The target is a putative bacterial pterin-4-alpha-carbinolamine dehydratase.

Target sequence: MSNLKDEKCVPCMGGIPPLSLAAIRTYQPEAPDWELLEEDGIQKIRRNFAFDKYPLALAFVQQVGMLAEDEGHHPVMVVEWGRVTVTWWTHKIKGLHRNDFIMAAKSDDLYQALVAN

Starting nanobody, numbered sequentially along its chain: QVQLVESGGGLVQAGGSLRLSCAASGFILSTDNNYWYRQAPGKEREWVAAINSDTGRTRYADSVKGRFTISRDNAKNTVYLQMNSLKPEDTAVYYCNVREVTEDYKYENYWGQGTQVTVSA

Computed backbone of the complex, before any changes:
């Protein structure tokens, strides 16, 4: 089995249910620092990313944005001084899909690469 | 009542090994994912390793990959962290974490009190 971070997103067909609790539990270790939450009946995963410098936070947002465009799956991002908050869910199914955990894992890799240098 | 108790920490020279244990009471470790985190003084707690309750698959932070191994003994209701080739950068308090996915779509986290690992140059 490959790591989720190495997979590409698949197109999500509407009309399928969001992930079960069991599936969420199975995928969660691939994105260990992401919170699970529910807002207005929609399950989402969210992580806050810390930054010392605002231009670095903007660069991260740009990299996640480019990743999102390449994969055809887009997050909500909030950029503030010292922090970027990224939230993944799948709009078509109003909840979580395996793609959301793929993108969370890829987001983590982008962050690690950016702040390691 | 749910309790997690870490043990096996101590002082070790760089290049050495330690094996941490986390014994659980009040629940069964194999029903939920198990994690190791660590926290160095003045730094945020960071994820180190995970073992998936359903598949047994293990995951590691890049900083420890190839040096650390997480494992679980279901008969003893205990999770382990084998730490080899230790570096001064591994100095931290190590925490065992169990993370339950709840029916209201939240993670319920259970933490131990931690065990100190100190790696001298």
């Amino acid at each position: 089995m490959s790591n989720l971070k190495d997979e590409k997103c698949v197109p999500c067909m509407g009309g399928i249910p969001p992930l079960s609790l069991a599936a969420i539990r199975t995928y969660q270790p691939e994105a260990p620092d992401w919170e699970l939450l529910e807002e207005d009946g929609i399950q989402k995963i969210r992580r806050n990313f810390a930054f010392d410098k605002y231009p670095l936070a903007l660069a991260f947002v740009q990299q996640v944005g480019m990743l999102a465009e390449d994969e055809g799956h887009h997050p909500v991002m909030v950029v503030e001084w010292g922090r970027v908050t990224v939230t993944w869910w799948t709009h078509k199914i109003k909840g979580l899909h395996r793609n959301d955990f793929i993108m969370a894992a890829k987001s983590d890799d982008l962050y690690q690469a950016l702040v390691a240098n | 009542q749910v309790q997690l108790v870490e043990s096996g920490g101590g002082l070790v020279q760089a290049g050495g090994s330690l094996r941490l244990s986390c014994a659980a009471s009040g629940f069964i470790l194999s029903t939920d994912n198990n994690y190791w985190y660590r926290q160095a003084p003045g730094k945020e707690r960071e994820w180190v390793a995970a073992i998936n309750s359903d598949t047994g698959r293990t995951r590691y932070a890049d900083s420890v990959k190839g040096r650390f191994t997480i494992s679980r003994d279901n008969a003893k209701n205990t999770v382990y962290l084998q730490m080899n080739s230790l570096k001064p950068e591994d100095t931290a308090v190590y925490y065992c974490n169990v993370r339950e996915v709840t029916e209201d779509y939240k993670y319920e986290n259970y933490w131990g009190q931690g065990t100190q690992v100190t790696v001298s140059a």

All the structures and outcomes described here are computational predictions, and none has been measured in an experiment.

## Variant 1: Y105R

Swapping Y105R in the binder's CDR3 sends computed binding sharply down, so the starting design remains the reference. The tyrosine lies against the target's L21, I24, E38 and Q43, whereas the arginine variant cannot be placed with confidence. Arginine might seem a natural partner for E38, but this partly greasy patch probably suits an aromatic ring better.

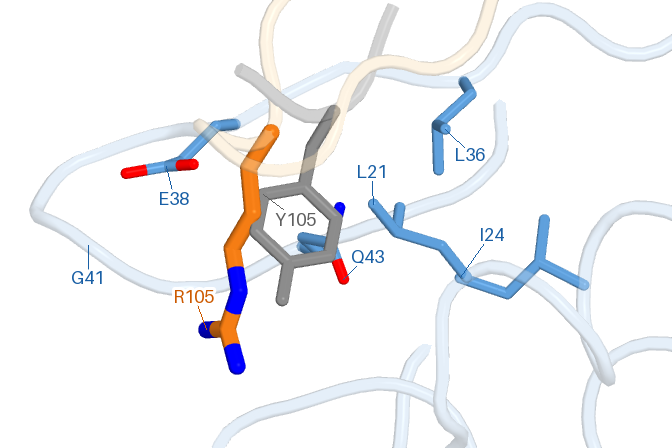
Y105R near target L21, I24, E38 and Q43, with the old side chain gray, the new one orange and target residues blue. Dashes in these pictures mark polar contacts in a single prediction; only those that persist from model to model count as bonds in the text.

## Variant 2: R99K and Y107T

With R99K and Y107T, both in CDR3, the modelled interface improves, and this variant becomes the reference. Lysine keeps arginine's contact with target Q28, though in this model it lacks the hydrogen bond to the P32 backbone. Y107 spreads across target I24, Q28, E35 and L36; the smaller threonine instead hydrogen-bonds to L36, including backbone to backbone. Less bulk may let the loop settle against that strand, but this comparison cannot divide the credit.

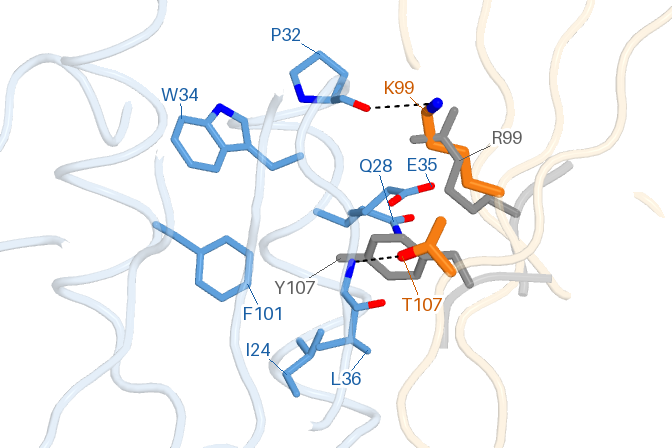
R99K and Y107T beside target I24, Q28, P32, E35 and L36.

## Variant 3: Y35D and E103S

Combining Y35D in CDR1 with E103S in CDR3 ranks far lower, and neither is kept. No reliable pose emerges. In the reference, Y35 hydrogen-bonds to target Q28 and covers P29 and P32, while E103 only grazes L21. Trading a ring for a short, charged side chain beside prolines is the likelier problem.

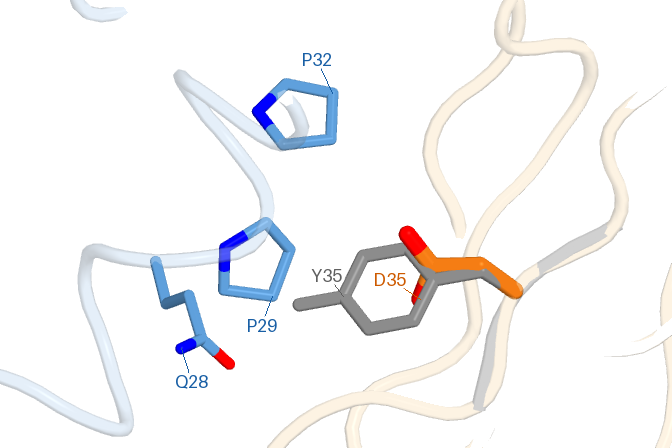
Y35D laid onto the earlier design's pose, with target Q28, P29 and P32.

## Variant 4: Y105N and T107L

The CDR3 pair Y105N and T107L underperforms badly in silico and is dropped. Asparagine is too small to replace the tyrosine's coverage of target L21, E38 and Q43, and leucine brings nonpolar bulk to where threonine bonds with L36. Either could hurt, and there is no dependable model of the complex to tell them apart.

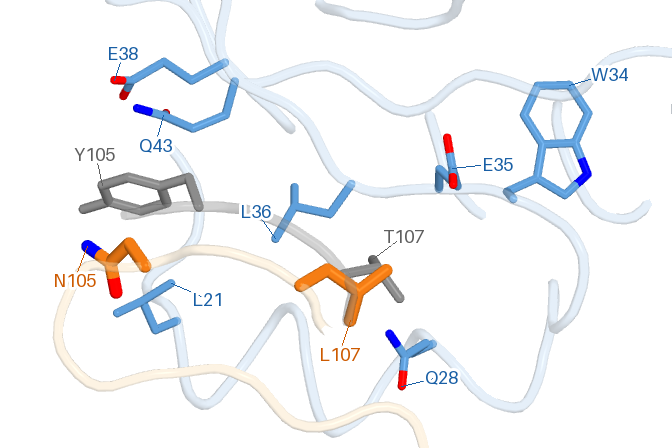
Y105N and T107L laid onto the earlier design's pose, near target L21, L36, E38 and Q43.

## Variant 5: K99M

The K99M variant is predicted to bind much more weakly, so lysine stays. K99 rests against target Q28, and with methionine the binding pose becomes uncertain. Both side chains are long and flexible, which suggests that lysine's charged, hydrogen-bonding tip matters as well as its shape.

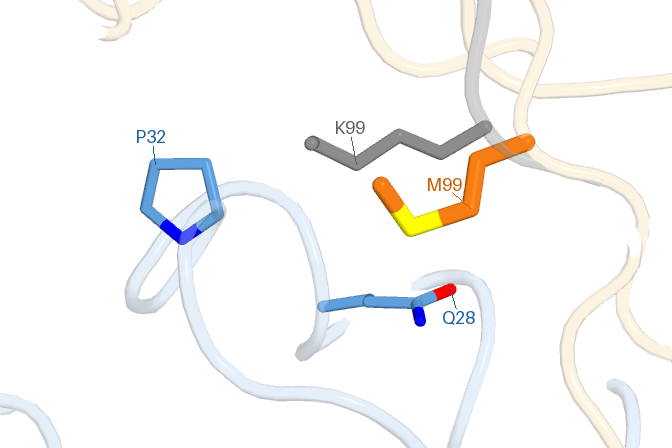
K99M next to target Q28 and P32.

## Variant 6: D54S and E103I

After D54S in CDR2 and E103I in CDR3, the modelled interface deteriorates severely, and the reference stands. D54 forms a salt bridge with target R25 and a hydrogen bond with T26, while E103 sits at the edge of L21. The variant yields no trustworthy pose. Each swap removes a negative charge, and their effects cannot be separated.

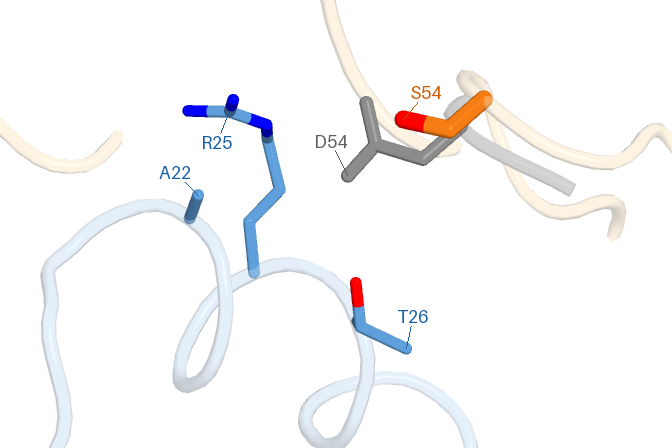
D54S laid onto the earlier design's pose, near target A22, R25 and T26.

## Variant 7: N52R

N52R in CDR2 leaves computed binding about level and is not carried forward. Asparagine hydrogen-bonds to the target's T26 backbone and touches P29; arginine simply leans on T26. The binder's D54 loses its bonds to R25 and T26, while V101 gains a backbone hydrogen bond to R25. This edge of the interface appears able to rearrange at little cost.

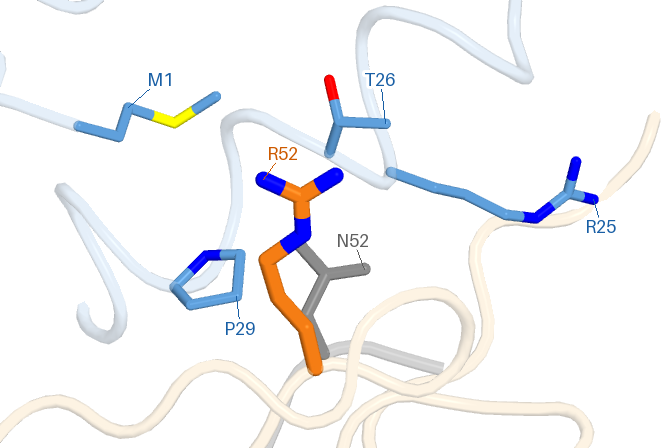
N52R among target M1, R25, T26 and P29.

## Variant 8: I28T

I28T in CDR1 ranks higher and becomes the new reference. Neither isoleucine nor threonine makes lasting contact with the target, so the contacts do not explain the gain. An indirect effect on the loop's shape is one possibility.

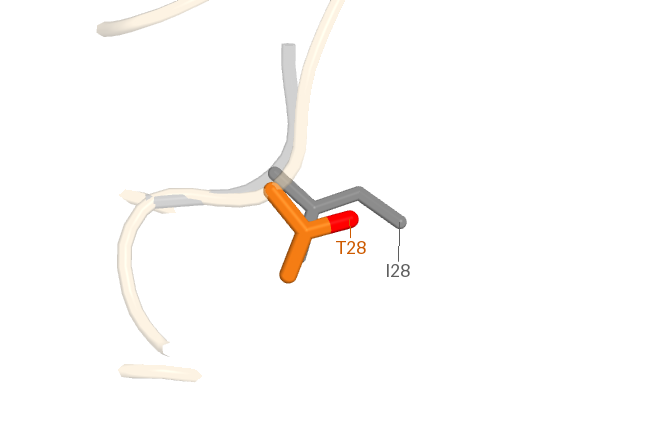
I28T, with no target residue close enough to be drawn.

## Variant 9: K106R

With K106R in CDR3, the ranking is essentially unchanged, and lysine is retained. Both side chains are positive, and both merely brush target L36. Elsewhere, the binder's N52 loses contact with P29 and D54 loses its hydrogen bond to T26, with no evident penalty.

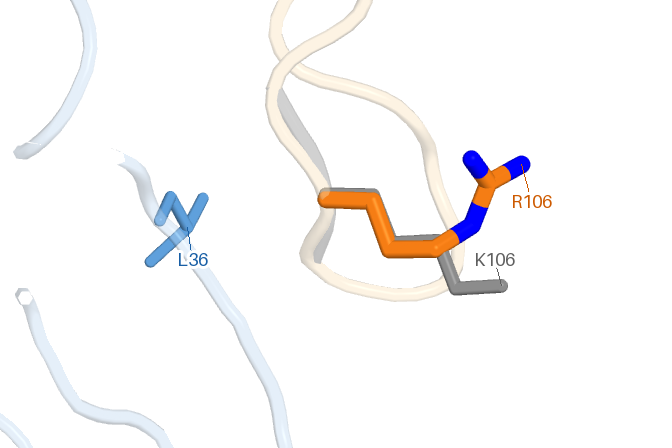
K106R beside target L36.

## Variant 10: N33Q

Lengthening a CDR1 side chain with N33Q drives computed binding steeply down, and the swap is discarded. Asparagine hydrogen-bonds to both the target's R25 backbone and Q28 while touching P29. Glutamine keeps the R25 bond and the P29 contact and also rests against R25, but it misses Q28, which bonds to the binder's T107 instead. The extra carbon probably puts the amide out of position.

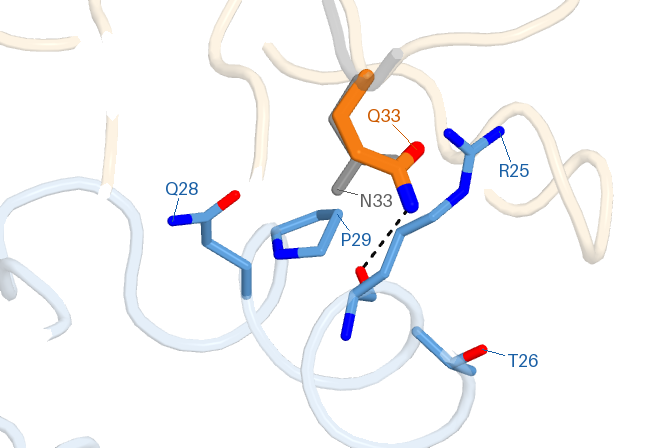
N33Q facing target R25, T26, Q28 and P29.

## Variant 11: K106L and T107V

The neighboring CDR3 swaps K106L and T107V rank far lower, leaving the reference in place. K106 hardly reaches target L36, whereas T107 hydrogen-bonds to its backbone. Valine has threonine's shape without the hydroxyl, and leucine removes a charge. With no convincing pose for the variant, it is unclear which loss matters.

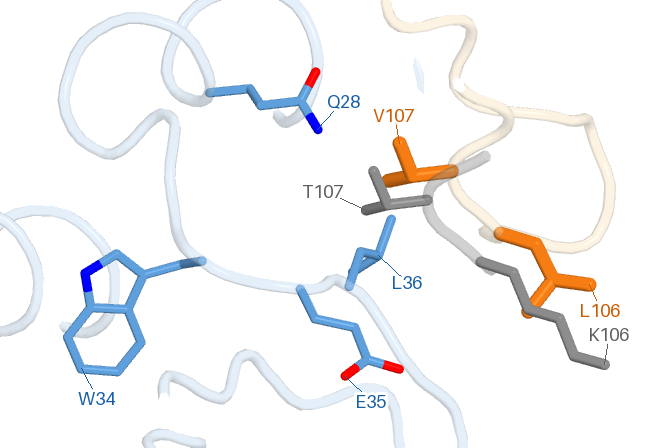
K106L and T107V near target Q28, W34, E35 and L36.

## Variant 12: K99R

Restoring the starting residue with K99R underperforms by a wide margin in silico, so K99 stays. In the current reference, lysine both touches target Q28 and hydrogen-bonds to the P32 backbone. Arginine keeps only the P32 bond. The binder's N33 and Y35 also lose their hydrogen bonds to Q28, and T107 loses its backbone pairing with L36. The broader arginine tip seems to disturb its neighbors, and this single swap shows that lysine is preferred here in its own right.

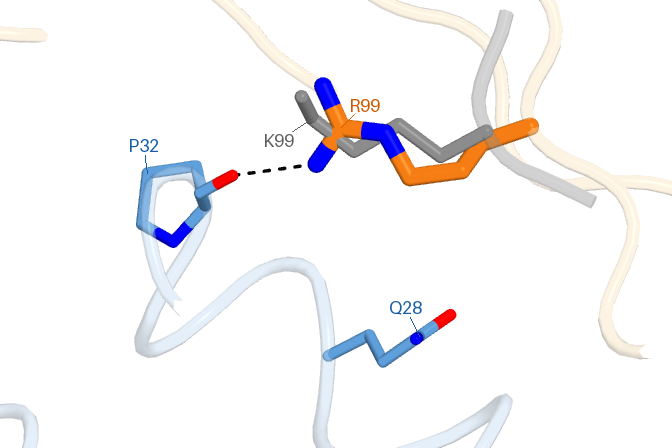
K99R beside target Q28 and P32.

## Variant 13: S30A

S30A in CDR1 makes no real difference to computed binding and is not adopted. Neither residue holds a contact with the target. The hydrogen bond from the binder's D54 to target T26 disappears again, another sign that it contributes little.

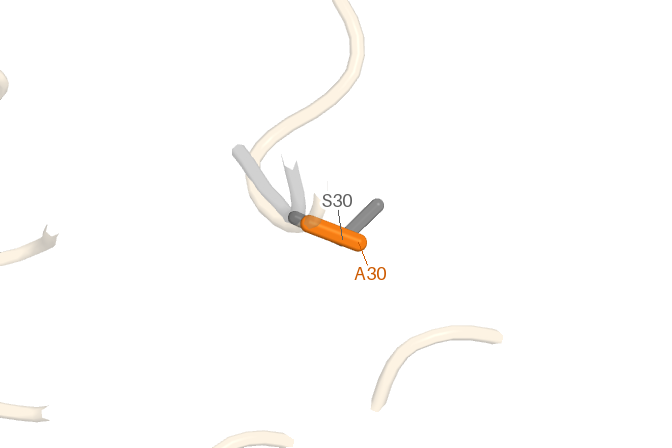
S30A, with no target residue near enough to be shown.

## Variant 14: Y35F

The CDR1 variant Y35F is predicted to bind more tightly and takes over as the reference. Removing the hydroxyl gives up a hydrogen bond to target Q28, but the ring now lies against Q28 as well as P29 and P32. D54's bond to T26 also lapses. Prolines offer good nonpolar surfaces for an aromatic ring, and a snug fit here seems worth more than the hydrogen bond.

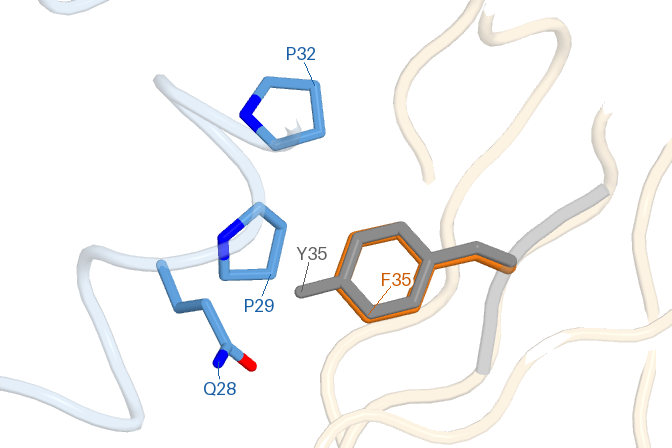
Y35F against target Q28, P29 and P32.

## Variant 15: F35Y and R57T

Pairing F35Y with R57T in CDR2 makes the modelled interface deteriorate sharply, and both are rejected. Tyrosine returns to hydrogen-bonding with target Q28, an arrangement that has already ranked below phenylalanine's. R57 touches target M1, hydrogen-bonds to the S2 backbone and N3, and forms a salt bridge with E30; the short threonine holds none of these. That loss probably adds to the cost, although R57T is not tested alone.

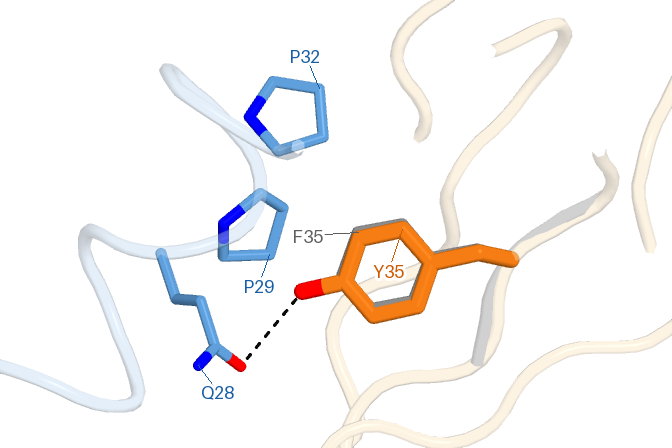
F35Y with target Q28, P29 and P32.

## Variant 16: N33Q with F35 present

Tried on the updated reference, N33Q ranks lower, and asparagine is kept. Glutamine again reaches the target's R25 backbone and P29 but fails to bond with Q28. The binder's T31 and D54 gain interactions with R25, while its D62 comes close to the like-charged target D109. The drop is smaller than before, but both backgrounds favor the shorter amide.

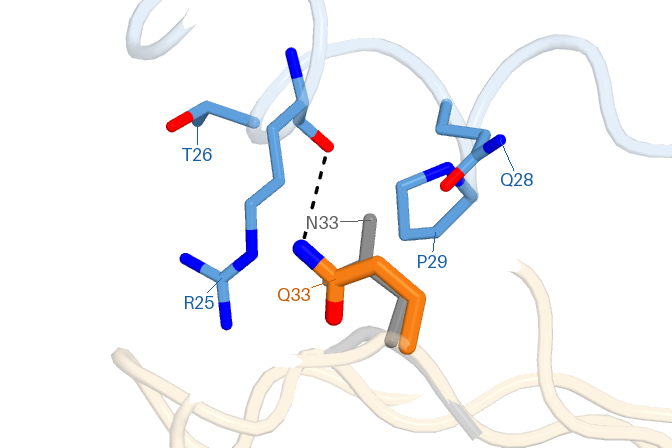
N33Q alongside target R25, T26, Q28 and P29.

## Variant 17: N52T and Y105K

With N52T in CDR2 and Y105K in CDR3, computed binding goes down, so the reference holds. Threonine loses the hydrogen bond to the target's T26 backbone and only skims P29. Lysine keeps the tyrosine's contacts with target L21, I24 and Q43 and bonds to the L19 backbone, but loses L36 and E38. The binder's R57 also lets go of S2, while R59 gains contact with P29. Reduced coverage at 105 would fit the earlier swaps there, though N52T may contribute.

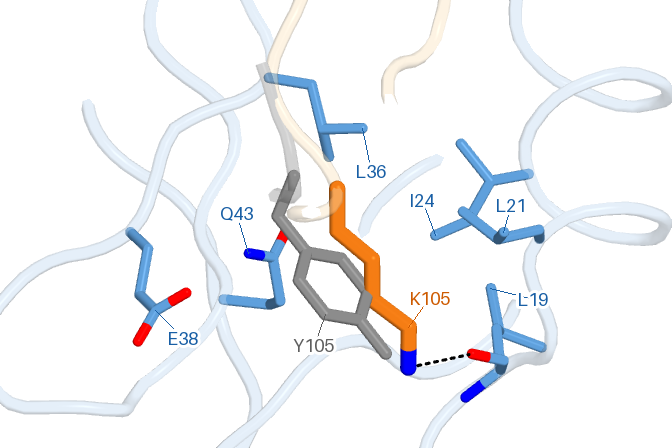
Y105K near target L19, L21, I24, L36, E38 and Q43.

## Variant 18: K106R and T107F

Together, K106R and T107F in CDR3 perform about as well as the reference in silico and are not carried forward. Arginine still only brushes target L36. Phenylalanine gives up threonine's hydrogen bonds to L36 and instead spreads over target I24, Q28, W34, E35 and L36, while the binder's D54 regains its bonds to R25 and T26. Since K106R was neutral earlier, broad packing appears able to stand in for hydrogen bonding at 107.

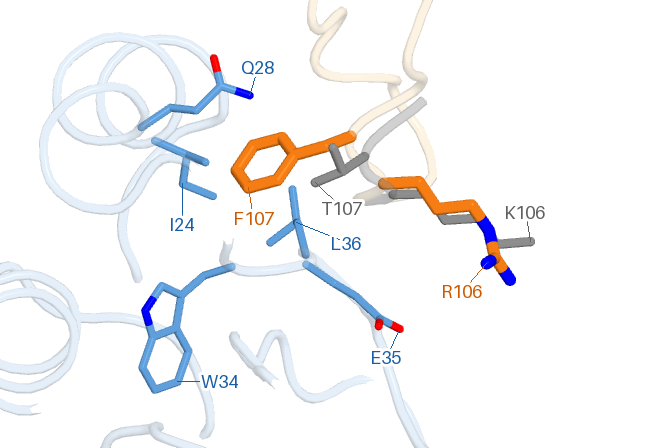
K106R and T107F near target I24, Q28, W34, E35 and L36.

## Variant 19: K99L and T107S

The variant carrying K99L and T107S in CDR3 is predicted to bind far more weakly and is set aside. Serine preserves the hydrogen bonds to target L36, though not the contact with E35. Leucine touches Q28 but cannot bond to the P32 backbone. The binder's F35 loses Q28 and Y105 loses E38, and new contacts from N52 to R25 and V101 to L36 evidently do not compensate. Given the methionine result, losing lysine is the stronger suspect.

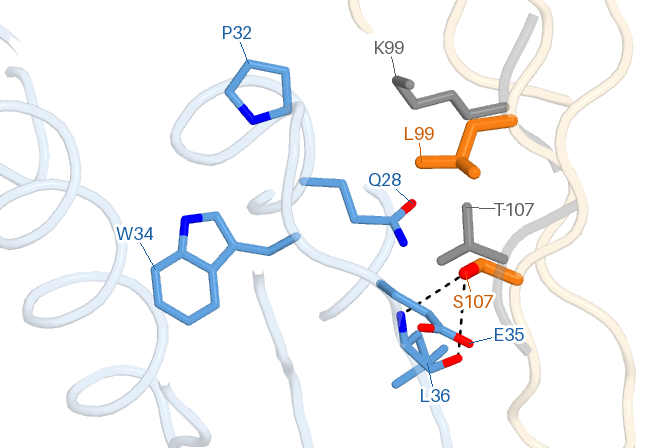
K99L and T107S beside target Q28, P32, W34, E35 and L36.

## What this target wants

The best design overall is variant 14, which carries I28T, Y35F, R99K and Y107T. It ranks far higher than the starting design and has a confidently predicted interface.

Final sequence: QVQLVESGGGLVQAGGSLRLSCAASGFTLSTDNNFWYRQAPGKEREWVAAINSDTGRTRYADSVKGRFTISRDNAKNTVYLQMNSLKPEDTAVYYCNVKEVTEDYKTENYWGQGTQVTVSA

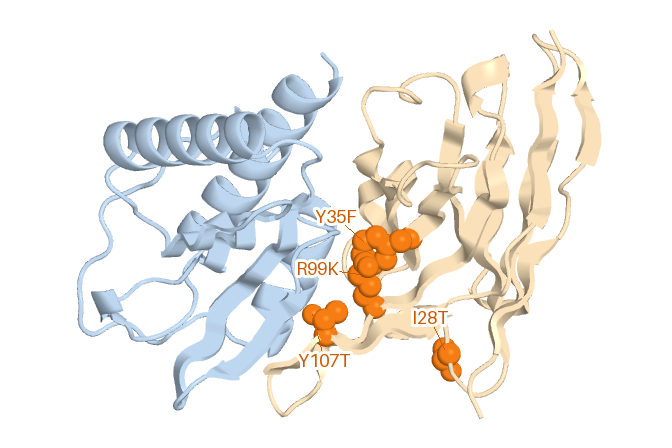
The whole final complex, with the target pale blue, the binder pale orange and the side chains that differ from the start as orange spheres.

The predictions favor a close fit around the target's Q28, P29 and P32. On the binder, that means a short amide at 33, a phenylalanine ring at 35, and a lysine at 99 that can touch Q28 and bond to the P32 backbone. Framework residues Y37 and W47 also meet P32, though neither was varied.

On one flank, the models prefer tyrosine at binder position 105, covering the target's L21, I24, L36, E38 and Q43. Position 107 works with threonine bonded to the L36 backbone, and about equally with phenylalanine alongside R106. On the other flank, the binder's R57 and R59 pair with target E30 and N3, so long, positive side chains look worth keeping there. Threonine at binder position 28 helps for reasons the contacts do not reveal, while the swaps tried alone at 30, 52 and 106 are neutral.

The predictions argue against glutamine at 33, arginine or a nonpolar residue at 99, and replacing the ring at 105. Aspartate at 35, leucine or valine at 107, and removing the acids at 54 and 103 also warrant caution, although each was tested only as part of a pair.